# A minibinder against an AraC family regulator

The binder covers a largely helical surface, rich in leucine and phenylalanine and edged with polar side chains. This surface belongs to an AraC family transcriptional regulator from Alteromonadales, and the sequence shown may be just one of its domains.

Target: MNIHAEHFKASLDRLLVDVKLEKVAFHQIQLDRELKIFCESFNLLSTLKPSSDDGFESSASILLDSYQVPLLVSKTEAGYYRLISGLLTFQKLCKIYTVNDKSLVPCLVLPRRPNKEILRLLILNDLVRPLLKQFVDVTGDTITQTLSTLFTSVANPSVFNSPQWQSLFPMIKTKTQLCEWLHISTKTVKLK

Starting binder, 63 residues: MKLEELAERFYELAKQLAPEAEGEFERAFEEFKRRVRENGGLALLILHDFVTELHRGVRRARQ

The binder meets the target mainly through helices 1 and 3. Each round makes substitutions in the best design so far, called the reference, and compares the result with it. Every structure and outcome here is computed, and none is measured.

## Round 1

Problem: What does Asn39Tyr do in a binder loop?

Solution: The calculation has no clear preference, so the reference stays. Asn39 hydrogen-bonds to target Ser51, while tyrosine rests against Ser51 and Asp53 and bonds to the latter, apparently an even trade.

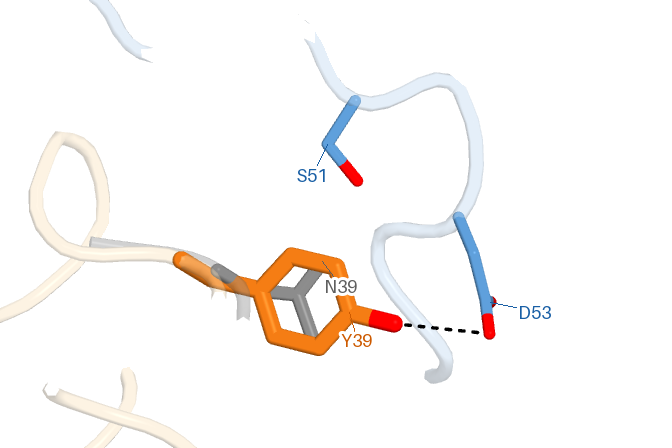
Asn39Tyr, with the old side chain gray, the new one orange, and target Ser51 and Asp53 blue. Each close-up shows one of several predicted models, with close polar atoms joined by dashes; only those that persist from model to model count as bonds in the text.

## Round 2

Problem: How does Leu17Lys fare in helix 1?

Solution: It is disfavored by the calculation. Leu17 lies against target Phe135, and the lysine variant cannot be placed reliably. A charged side chain probably suits that aromatic neighbor poorly.

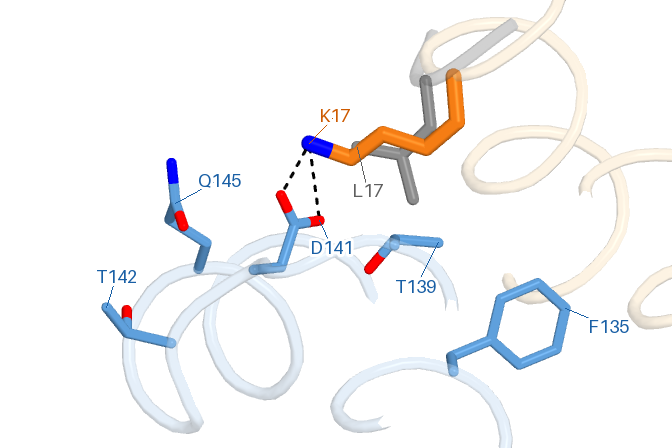
Leu17Lys near target Phe135, Thr142 and Gln145.

## Round 3

Problem: What follows from Glu12Asn in helix 1 with Arg35Thr in helix 2?

Solution: The calculation disfavors the pair. Glu12 only grazes target Thr149 and Arg35 has no consistent partner, so the contacts do not explain why the binder's placement becomes uncertain.

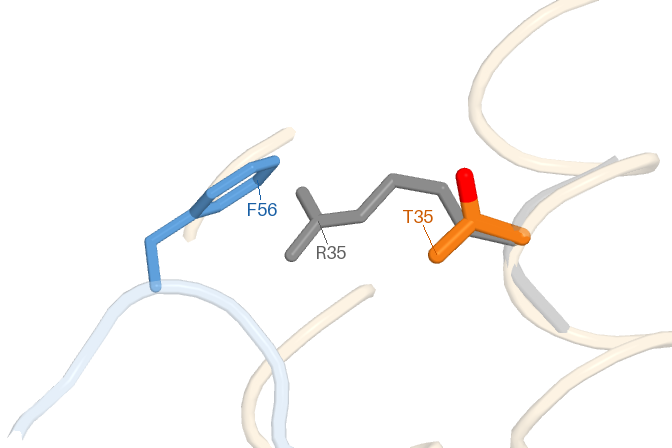
Arg35Thr overlaid on the reference pose, near target Phe56.

## Round 4

Problem: What is the effect of Leu44Met in helix 3?

Solution: It is favored by the calculation and enters the reference. Methionine keeps contact with the target's Leu44 and Leu88 but gives up Leu87. Nearby, binder Leu45 now reaches target Leu88, and binder His48 settles against target Leu127. The flexible, unbranched side chain may let the helix seat more closely.

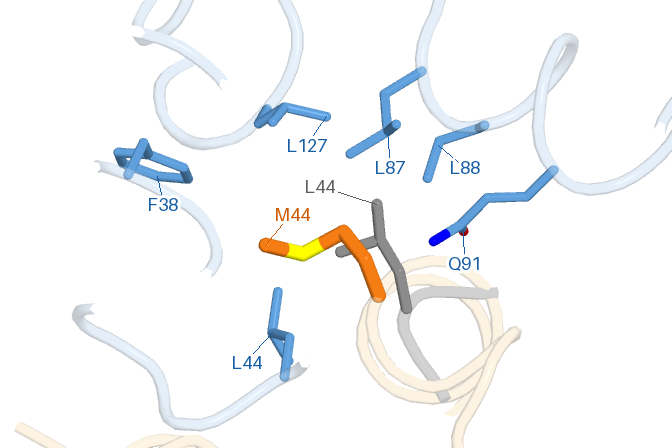
Leu44Met among target Leu44, Leu87, Leu88 and Leu127.

## Round 5

Problem: How do Ala43Arg and Arg62Tyr fare together in helix 3?

Solution: They are strongly disfavored. Ala43 brushes target Leu44, and Arg62 skims target Val138 and Thr139. The variant has no dependable pose. A bulky charge beside the target leucine may be responsible, but neither substitution is tested alone.

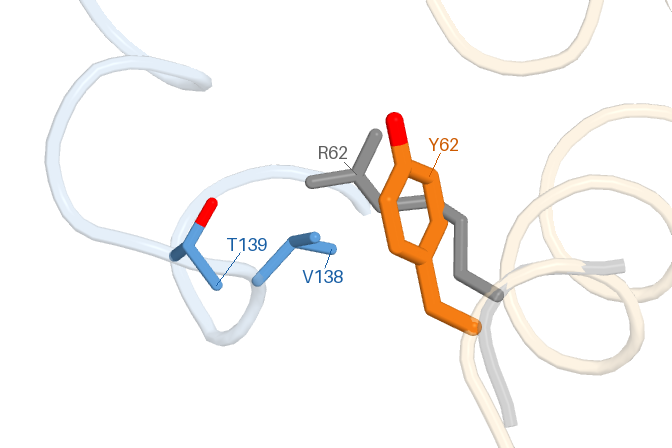
Arg62Tyr overlaid on the reference pose, near target Val138 and Thr139.

## Round 6

Problem: What happens when Met1Gly, at the binder's tip, accompanies Asn39Tyr?

Solution: This combination is disfavored. Met1 contacts target Phe151 and Gln164, and Asn39 touches target Ser51, whereas the variant's position is unclear. Since Asn39Tyr alone is neutral in round 1, losing methionine is the likelier cause.

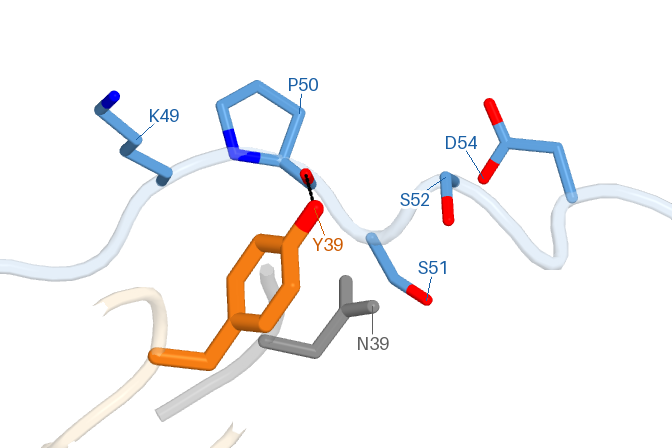
Asn39Tyr near target Ser51, Ser52 and Asp54.

## Round 7

Problem: What do Arg9Tyr and Leu17Val do in helix 1?

Solution: The calculation heavily disfavors them and finds no convincing pose. Arg9 lies on target Leu150 and hydrogen-bonds to the backbone of Leu150 and Thr152, while binder Leu17 meets target Phe135. Tyrosine may miss those bonds, and valine may fall short of the ring.

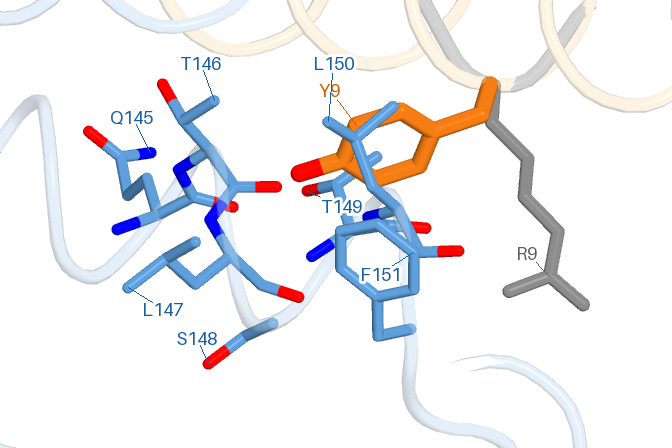
Arg9Tyr overlaid on the reference pose, near target Thr149, Leu150 and Phe151.

## Round 8

Problem: What comes of Met1Trp at the tip with His48Val in helix 3?

Solution: The pair is disfavored by a wide margin, with no reliable placement. His48 nestles among target Leu88, Leu127 and Leu131 and bonds to the Leu127 backbone, which valine's side chain cannot do. Tryptophan may also fit poorly where Met1 meets target Phe151 and Gln164.

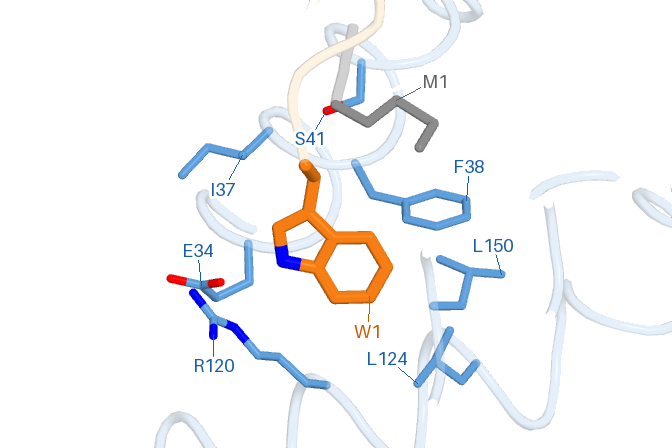
Met1Trp with target Phe38, Ser41 and Leu150.

## Round 9

Problem: How does helix 1 respond to Leu6Asn with Arg9Tyr?

Solution: The variant is strongly disfavored, and its pose is doubtful. Leu6 rests on target Phe42, an unlikely partner for a polar amide. Arginine's bonds to the target backbone are removed too, so either change could matter.

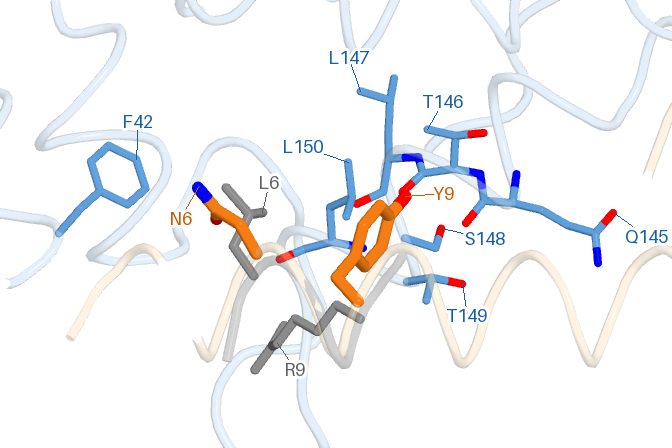
Leu6Asn and Arg9Tyr overlaid on the reference pose, near target Phe42 and Leu150.

## Round 10

Problem: What about Leu13Thr in helix 1 with Ala43Asp in helix 3?

Solution: The calculation sharply disfavors this pair and cannot place it securely. Leu13 spans target Phe135, Gln145, Thr146 and Thr149, a patch that threonine probably underfills. Aspartate would also put a charge where Ala43 brushes target Leu44.

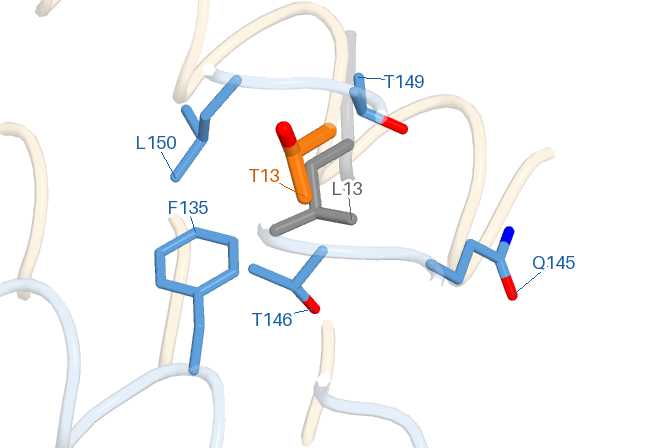
Leu13Thr among target Phe135, Gln145, Thr146 and Thr149.

## Round 11

Problem: What results from the neighboring helix 3 substitutions Met44Arg and Leu45Met?

Solution: Together they are heavily disfavored. Met44 contacts target Leu44 and Leu88, and binder Leu45 contacts target Leu88 and Lys92. No trustworthy pose emerges, plausibly because burying arginine among leucines is costly, though Leu45Met may contribute.

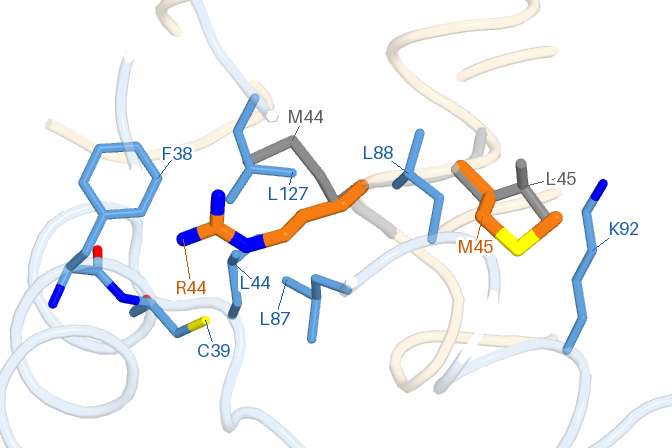
Met44Arg and Leu45Met overlaid on the reference pose, near target Leu44, Leu88 and Lys92.

## Round 12

Problem: How does Arg9Glu in helix 1 fare with Arg35His in helix 2?

Solution: The calculation strongly disfavors the result, leaving its pose unresolved. Glutamate cannot donate Arg9's hydrogen bonds to the target backbone. In this reference Arg35 forms a salt bridge with target Asp54, which histidine probably cannot maintain.

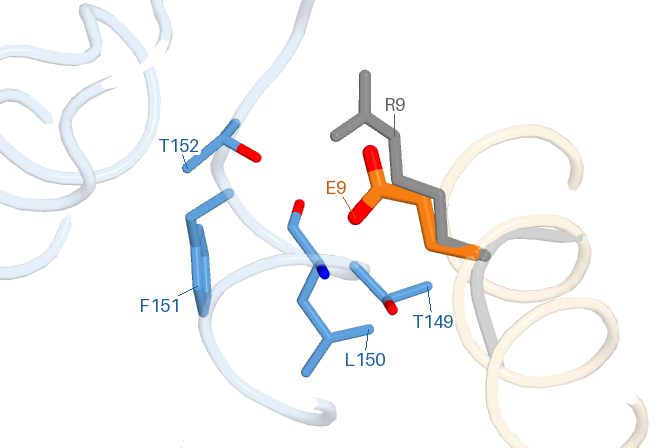
Arg9Glu overlaid on the reference pose, near target Leu150 and Thr152.

## Round 13

Problem: What does Leu47Phe do in helix 3?

Solution: It is disfavored. Both side chains touch target Leu131, but binder Phe10 loses its own contact with that residue. The larger ring seems to displace a useful neighbor.

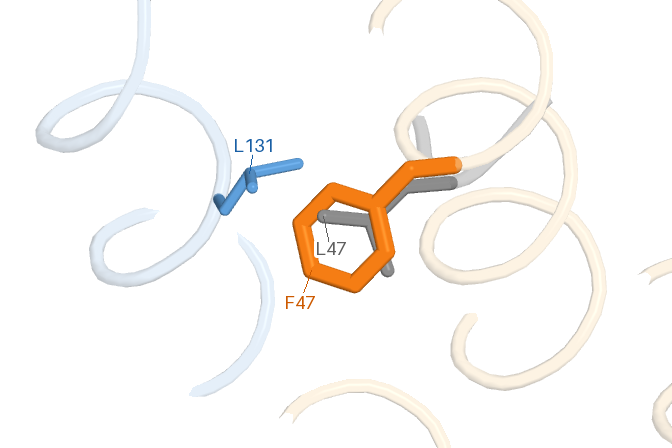
Leu47Phe beside target Leu131.

## Round 14

Problem: What happens with Arg9Glu in helix 1 and His55Ala in helix 3?

Solution: The pair is greatly disfavored and lacks a credible pose. His55 leans on target Gln134 and bonds to its backbone, much as Arg9 does with target Leu150. Both substitutions remove hydrogen-bond donors, and this round cannot separate their effects.

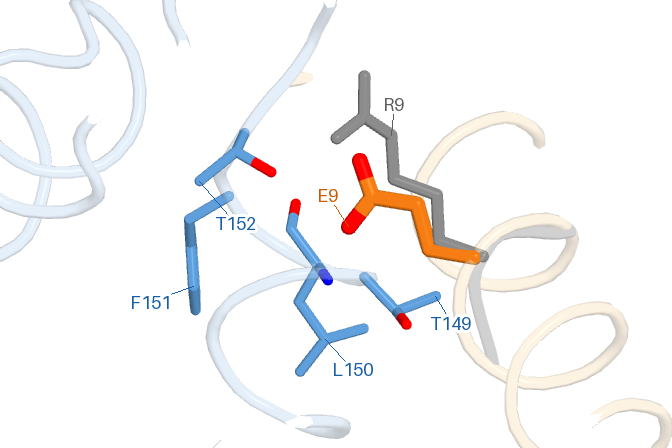
Arg9Glu superimposed on the reference pose, beside target Thr149 through Thr152.

## Round 15

Problem: What happens with Leu6Phe in helix 1 and His55Ala in helix 3?

Solution: The calculation favors the pair, and both join the reference. Leu6 contacts target Phe42, while phenylalanine also reaches Leu150 and Phe151. Ala55 gives up the backbone bond but sits against target Gln134 and Phe135. Binder His48 gains target Pro130, and binder Val51 gains target Gln134. Fuller nonpolar packing may explain the gain, though neither substitution is isolated. That alanine is tolerated here points to Arg9Glu as the trouble in round 14.

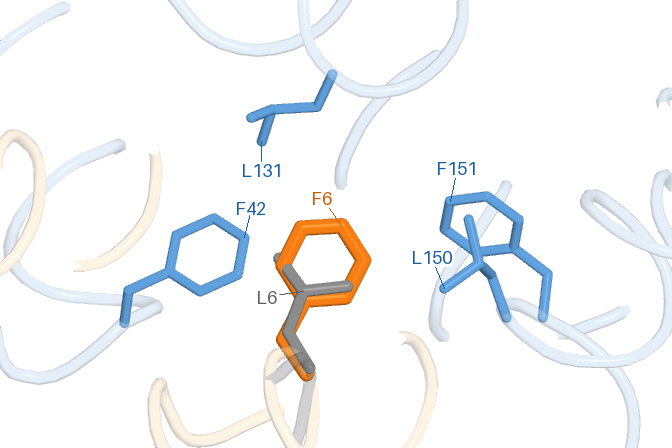
Leu6Phe among target Phe42, Leu131, Leu150 and Phe151.

## Round 16

Problem: What comes of Arg27Glu in helix 2 with Gly40Pro in the following loop?

Solution: They are favored by the calculation and carried forward. Position 27 has no consistent target partner before or after. Gly40 only grazes target Leu44 and Leu48, whereas proline rests on target Leu45. Proline may also stiffen the loop, but its share of the gain is unknown.

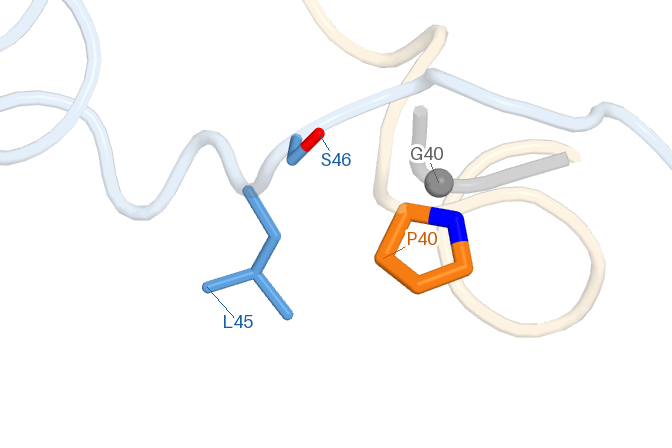
Gly40Pro near target Leu45 and Ser46.

## What this target wants from a binder

The best design carries Leu6Phe, Arg27Glu, Gly40Pro, Leu44Met and His55Ala. It is strongly favored over the start, and its interface is predicted with confidence.

Final binder: MKLEEFAERFYELAKQLAPEAEGEFEEAFEEFKRRVRENPGLAMLILHDFVTELARGVRRARQ

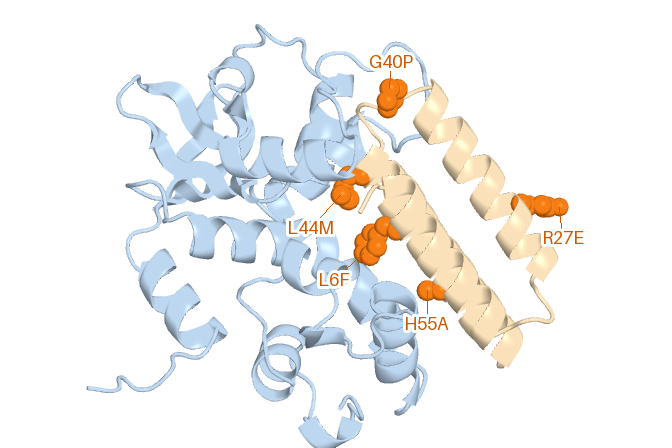
The final complex, with the target pale blue, the binder pale orange and the substituted side chains as orange spheres.

The predictions favor a broad nonpolar face on two helices. On helix 1, aromatic Phe6 bridges target Phe42, Leu150 and Phe151, while binder Phe10, Leu13 and Leu17 gather around target Phe135. On helix 3, flexible Met44 fits among target Leu44, Leu88 and Leu127, and binder Leu47 and Val51 cover target Leu131. A small residue suffices at binder position 55, proline is accommodated at 40, and Met1 appears worth keeping.

The favored designs also retain hydrogen-bonding side chains. Binder Arg9 and His48 reach the target backbone at Leu150 and Leu127. In the final model, binder Gln16 bonds to target Gln145 and Thr149, and binder Thr52 to target Gln134.

The predictions argue against lysine at binder position 17 and phenylalanine at 47. Less certainly, because the evidence comes from pairs, they also discourage charge at 43 or 44, small polar residues at 6 or 13, and replacing Arg9 or His48.